Scientist: The target is the ribonuclease P protein component from Eubacteriales: MKFTTSLKKNHEFKRVYTRGKSVASSHVVLYCLKNGYNANRLGITVGSKVGNAVIRNRVRRRLKEIYRISEDMFSKGWDLVLVSRVRAGEADFKEIRSDFLQVAAKLGLVKQPGLKKEC

The starting nanobody, numbered sequentially like the target, is: QVKLQESGGGLVQPGESLTLSCAVSVRDFSRYFMGWYRQAPGKQREMVASIDPEDAASYLDSVKGRFTVSRDNTKNTVKLQMNSLKPEDTAIYYCNALLVGVRGSNEYWGQGTQVTVSS

Computed backbone of the complex, before any changes:
């Protein structure tokens, strides 16, 4: 990761869930909240209904990797929470990645002109 | 327990309109991401429309401009207005409710309502 660290504390997640903007897709939900720093922070949530511990750890690793390979496209200054939906446990990597990029674009987190939706 | 009940499906001719409705039995309805999904025989279930807690809507590209999703937080209902229906819209339509929290996501499905578009 180049400019992103982890969200770790429960109150940081809760603040993003309650104050942030969000977009849902078939496999993931992405929350964002402006943080006032020249950096991003990323939290990942994988609920128990996604599967057993092996499946949940795989989904978590995939979500982290999808963000890591996309990090350079992101604007700085955001606290982000990436939440798996139940179907992410059985989805292909490219399906989850496609959903992630779509929801990030809809939230205006990608550094491309022409996107109208702001977070 | 969360219960979702769809209504408004049926058989129509191409170019006609239908309104689907979904009644949701919950107290905190305004916190849910609501969505309409459809599944045609032999195909995967796909997201047709979604509407977030802030009333922002998203659509499948092939239905943009023809379908409109809306929600009524006082009646705990979500509706899908389907105009200019085409045979390709033939499917079972499912209501979906998604609640995201600190422990992950909880997701609920209705039983579905059939929409058939034919001459």

Colleague: Every structure and binding effect we discuss is computed, not measured.

Scientist: The first mutant changes the nanobody's phenylalanine 33 to serine and asparagine 106 to threonine. True or false: it and the parent, our best design so far, bind about equally?

Colleague: False; predicted binding is weaker. Phe33 in CDR1 lies against the target's Ser22, Ala24, Val29 and Tyr31, and Asn106 in CDR3 hydrogen-bonds to target Lys49. The mutant has no reliable placement, and either change could be responsible.

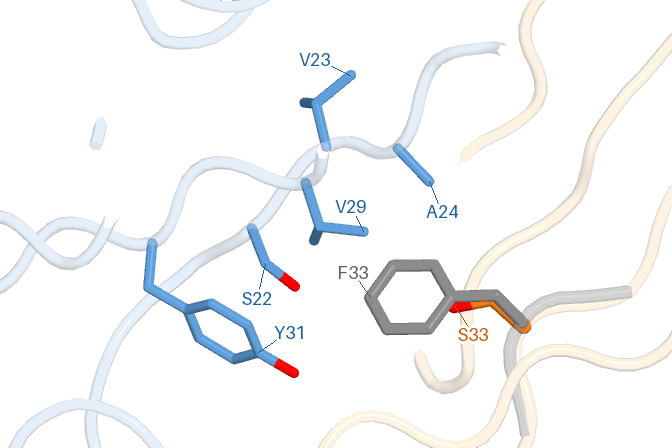
Phenylalanine 33 to serine, overlaid on the parent's pose near target Ser22, Ala24, Val29 and Tyr31, with the old side chain gray, the new orange and the target blue. These views use one predicted model apiece and draw its polar contacts as dashes; the description keeps to bonds found in a majority of the models.

Scientist: Does phenylalanine 33 to glutamine alone strengthen binding?

Colleague: No, modelled binding weakens, again without a dependable pose. A flexible, polar side chain probably cannot replace the ring on that largely nonpolar patch.

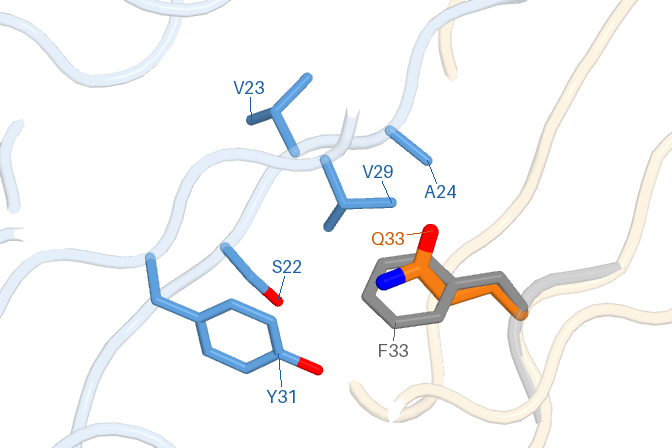
Phenylalanine 33 to glutamine, overlaid on the parent's pose near target Val29 and Tyr31.

Scientist: Is the mutant with glycine 104 to aspartate a stronger or weaker binder?

Colleague: Weaker, by prediction. Gly104 in CDR3 only grazes target Thr45 and Gly47, and the mutant's position is too uncertain to show why.

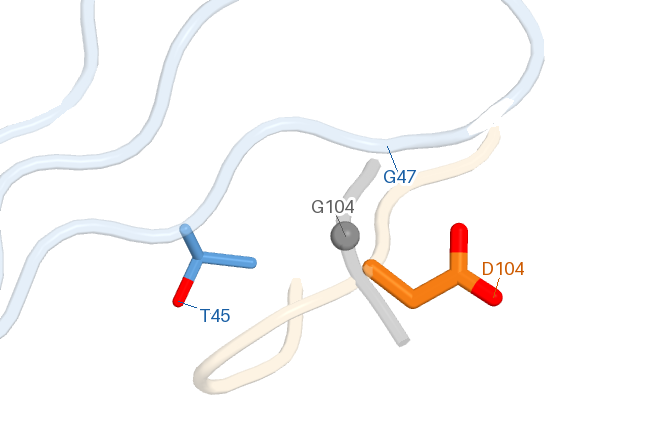
Glycine 104 to aspartate, overlaid on the parent's pose near target Thr45 and Gly47.

Scientist: Take serine 50 to lysine, glycine 101 to serine, arginine 103 to aspartate and glycine 104 to glutamine. Does a claim of equal binding hold?

Colleague: No, computed binding is weaker. Ser50 in CDR2 and these CDR3 residues only brush the target, and with no trustworthy mutant pose, contacts cannot explain the loss.

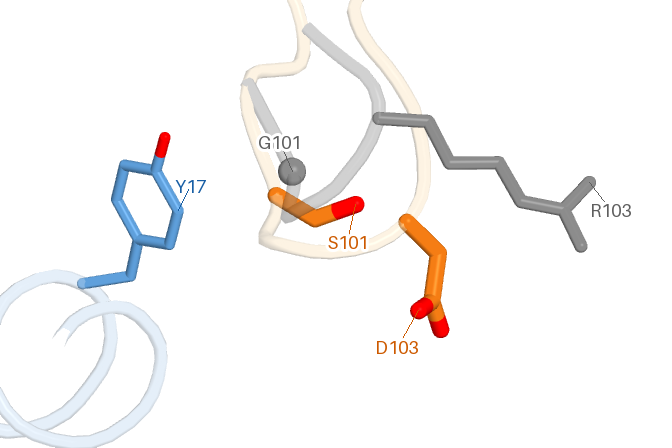
Glycine 101 to serine and arginine 103 to aspartate, overlaid on the parent's pose, with target Tyr17.

Scientist: Do valine 100 to isoleucine, glycine 104 to aspartate and serine 105 to isoleucine improve binding?

Colleague: Yes, stronger binding is predicted, making this the parent. In CDR3, Ile100 keeps valine's contacts with target Tyr17, Tyr31 and Val83 and also reaches Val29. Asp104 hydrogen-bonds to target Ser48. Ile105 trades a hydrogen bond to the target's Ser84 backbone for packing against Thr45 and Val83. Since Asp104 hurt alone, its effect apparently depends on its neighbors.

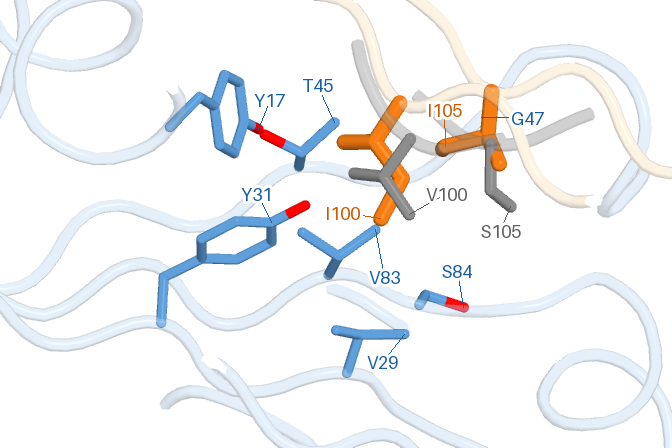
Valine 100 to isoleucine and serine 105 to isoleucine, near target Tyr17, Val29, Thr45 and Val83.

Scientist: Is glycine 101 to arginine stronger or weaker?

Colleague: Much stronger in the prediction, so it becomes the parent. Like the glycine, Arg101 only skims target Tyr17 and Thr45. But Val102's backbone now hydrogen-bonds to Thr45, and Arg103 bonds to target Asn10 and the Lys8 backbone, while Ile105 leaves Thr45 and Val83. Replacing flexible glycine may favor a better loop shape.

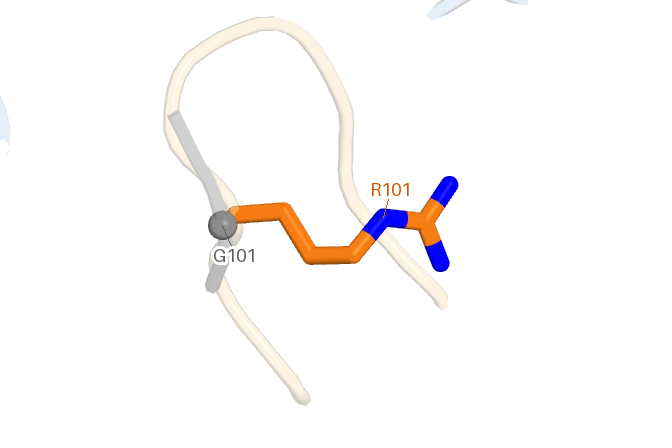
Glycine 101 to arginine, with no target residue close enough to draw.

Scientist: Tyrosine 59 to phenylalanine binds about like the parent. True or false?

Colleague: True, as modelled. Either CDR2 ring makes only glancing contact with target Lys106, so the hydroxyl seems unimportant. The parent stays.

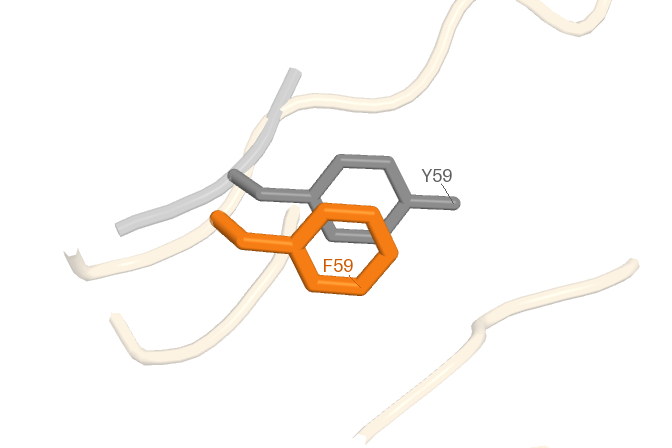
Tyrosine 59 to phenylalanine, with no target residue close enough to draw.

Scientist: Does isoleucine 105 to proline tighten binding?

Colleague: No, predicted binding falls sharply. Ile105 rests against target Arg85 in this parent, whereas proline meets Thr45, Gly47 and Val83. The hydrogen bonds from Val102 to Thr45 and Arg103 to Lys8 vanish, and Ile100 loses Val29. Proline's constrained backbone probably distorts the loop.

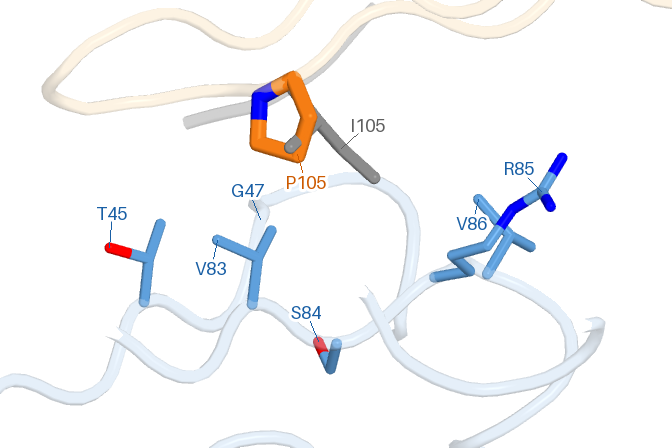
Isoleucine 105 to proline, near target Thr45, Gly47, Val83 and Arg85.

Scientist: Now phenylalanine 33, tyrosine 59 and isoleucine 100 each to leucine, with arginine 103 to threonine. Stronger or weaker?

Colleague: Weaker, computationally. Leu33 retains only Val29 of the ring's target patch, Leu100 exchanges target Val29 for Thr45, and Thr103 loses arginine's hydrogen bonds. Position 59 remains peripheral. New contacts elsewhere apparently don't compensate, though no change is isolated.

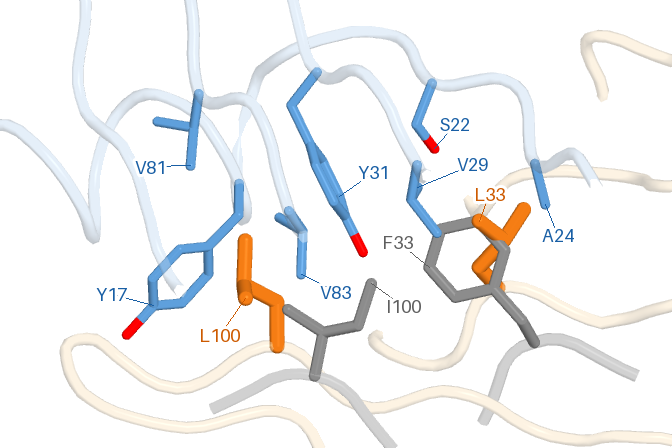
Isoleucine 100 and phenylalanine 33 to leucine, near target Tyr17, Val29, Tyr31 and Val83.

Scientist: Asparagine 96 to serine, valine 102 to phenylalanine, aspartate 104 to glutamine and isoleucine 105 to valine leave binding about equal. True?

Colleague: False; expected binding is far weaker. In CDR3, Ser96 loses the hydrogen bond to target Arg85, and Val105 meets Gly47 instead of Arg85. Gln104 lets go of target Ser48. Phe102 gains a backbone bond to target Tyr17 but lacks valine's packing against Asn10, Phe13 and Lys14. Any of these losses could matter.

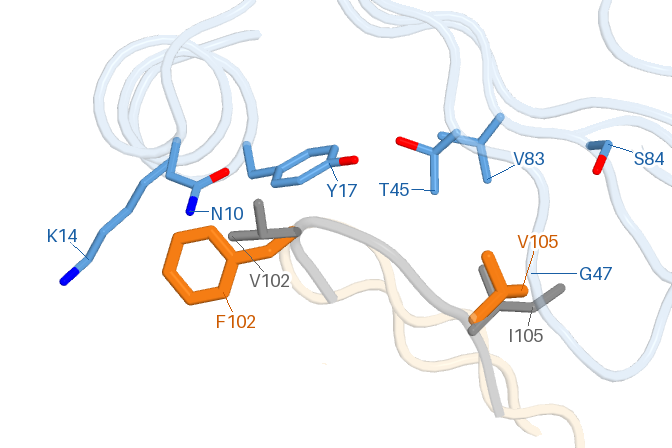
Valine 102 to phenylalanine and isoleucine 105 to valine, near target Asn10, Lys14, Tyr17 and Gly47.

Scientist: Do glutamate 54 to arginine and serine 58 to valine bring stronger binding?

Colleague: Yes, by prediction, and both carry forward. In CDR2, Glu54 had no lasting contact, while arginine can donate hydrogen bonds to the target's backbone at Arg19 and Gly20. Val58 turns a light touch on target Val23 into nonpolar packing. Either or both may help.

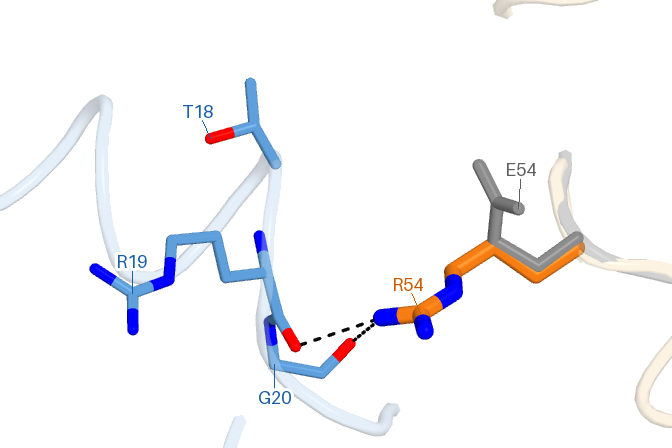
Glutamate 54 to arginine, near target Thr18, Arg19 and Gly20.

Scientist: Is arginine 54 to phenylalanine with isoleucine 105 to tyrosine stronger or weaker?

Colleague: Far weaker, as computed. Phenylalanine's ring cannot make those bonds to the target backbone, and the nanobody's Asp52 loses its bond to target Ser22. Tyr105 keeps target Arg85 and adds Gly47 and Val83, so extra packing is no guarantee.

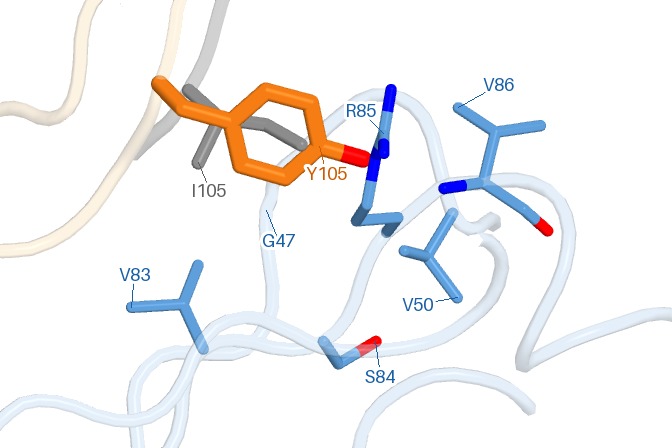
Isoleucine 105 to tyrosine, near target Gly47, Val83 and Arg85.

Scientist: True or false: valine 102 to isoleucine with asparagine 106 to aspartate matches the parent?

Colleague: True, predicted binding is about equal, so the parent stays. Ile102 keeps target Asn10, Lys14 and the Thr45 bond but loses Phe13. Asn106 has no persistent partner here, and aspartate forms a salt bridge with target Lys49, without an overall gain.

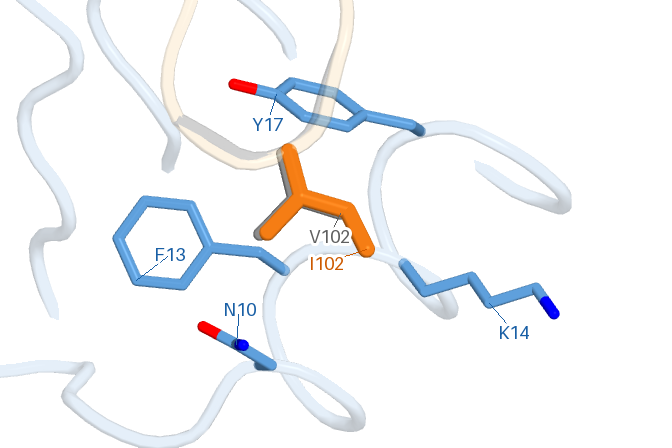
Valine 102 to isoleucine, near target Asn10, Phe13 and Lys14.

Scientist: Do phenylalanine 33 to isoleucine, arginine 103 to tyrosine and isoleucine 105 to arginine increase affinity?

Colleague: No, modelled affinity drops. Ile33 hardly reaches the ring's patch, and framework Met47 loses target Ala24 and Ser25. Tyr103 keeps target Asn10 but loses Lys8 and Phe13. Arg105 swaps packing on target Arg85 for hydrogen bonds to Thr45 and Ser84. Given the glutamine mutant, losing Phe33 is a plausible contributor.

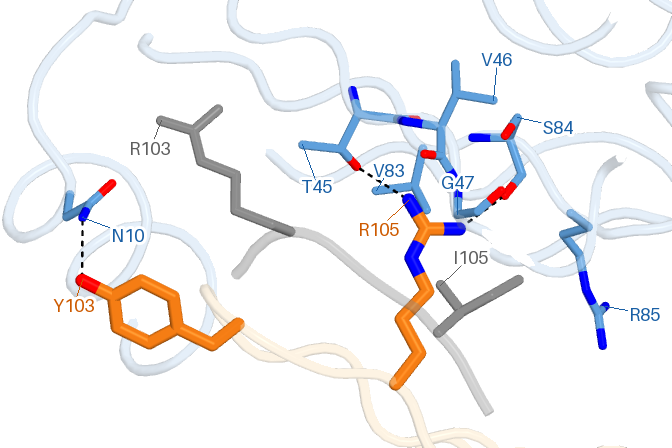
Isoleucine 105 to arginine and arginine 103 to tyrosine, near target Asn10, Thr45 and Ser84.

Scientist: Serine 50 to threonine with glutamate 107 to threonine: stronger or weaker?

Colleague: Much weaker, by prediction. Position 50 still just grazes target Ala24, but neutral Thr107 loses CDR3's salt bridge to target Arg85. Ile105 also leaves Arg85, and framework Arg45 loses its backbone bond to target Arg87. The missing charge is the likelier cause, though it isn't tested alone.

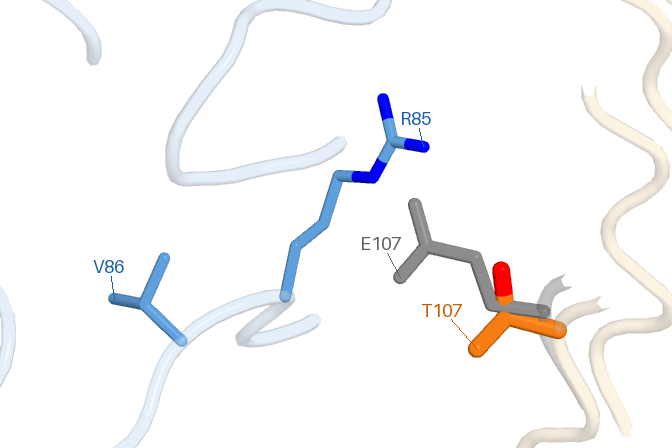
Glutamate 107 to threonine, near target Arg85 and Val86.

Scientist: Consider aspartate 52 to asparagine, arginine 54 to lysine, valine 102 to isoleucine and arginine 103 to glycine. Is it true that binding stays about equal?

Colleague: No, predicted binding improves, and this becomes the parent. Asn52 in CDR2 keeps the bond to target Ser22 and, with an amide to donate, adds one to its backbone. Lys54 preserves the bonds to target Arg19 and Gly20. Yet Ile102 loses target Phe13 and Thr45, and Gly103 gives up Lys8, Asn10 and Phe13, so contacts don't fully explain the gain.

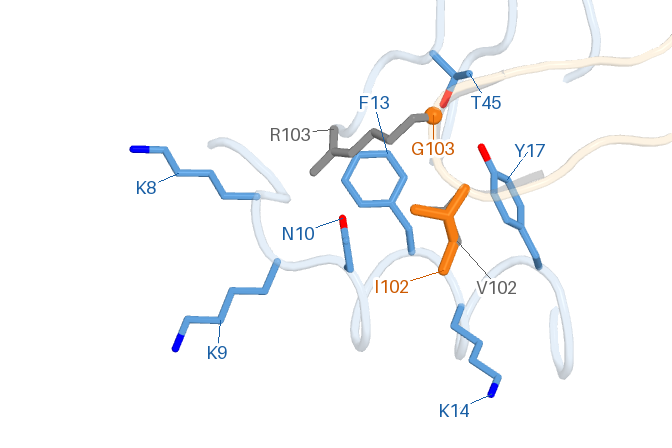
Valine 102 to isoleucine and arginine 103 to glycine, near target Lys8, Asn10, Phe13 and Lys14.

Scientist: Which design is best overall?

Colleague: That last mutant, predicted to bind far better than the start, with a confidently modelled interface: QVKLQESGGGLVQPGESLTLSCAVSVRDFSRYFMGWYRQAPGKQREMVASINPKDAAVYLDSVKGRFTVSRDNTKNTVKLQMNSLKPEDTAIYYCNALLIRIGDINEYWGQGTQVTVSS

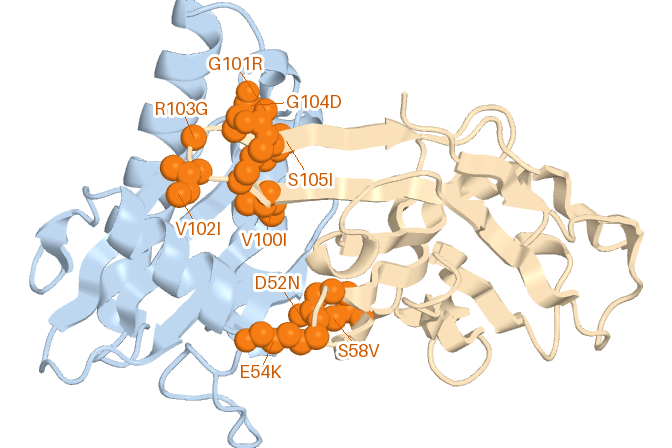
The final complex, with the target pale blue, the nanobody pale orange and side chains that differ from the start as orange spheres.

Scientist: What does this target want from a binder?

Colleague: The predictions favor an aromatic Phe33 and a branched, nonpolar Ile100 over the target's strand surface around Val29 and Tyr31. They favor surrounding target Arg85 with an acidic Glu107, hydrogen bonds from Tyr37 and Asn96, and packing from Leu98 and Ile105.

In CDR2, they favor a hydrogen-bonding side chain at 52, arginine or lysine at 54 and valine at 58. In CDR3, they favor arginine over glycine at 101, valine or isoleucine at 102, and aspartate at 104 alongside Ile100 and Ile105. Arg103 appears dispensable in the final setting.

Many of these preferences come from combined changes. The clearest things to avoid are replacing the ring at 33 and putting proline at 105, and losing the charge at 107 or the hydrogen-bond donor at 54 also looks costly.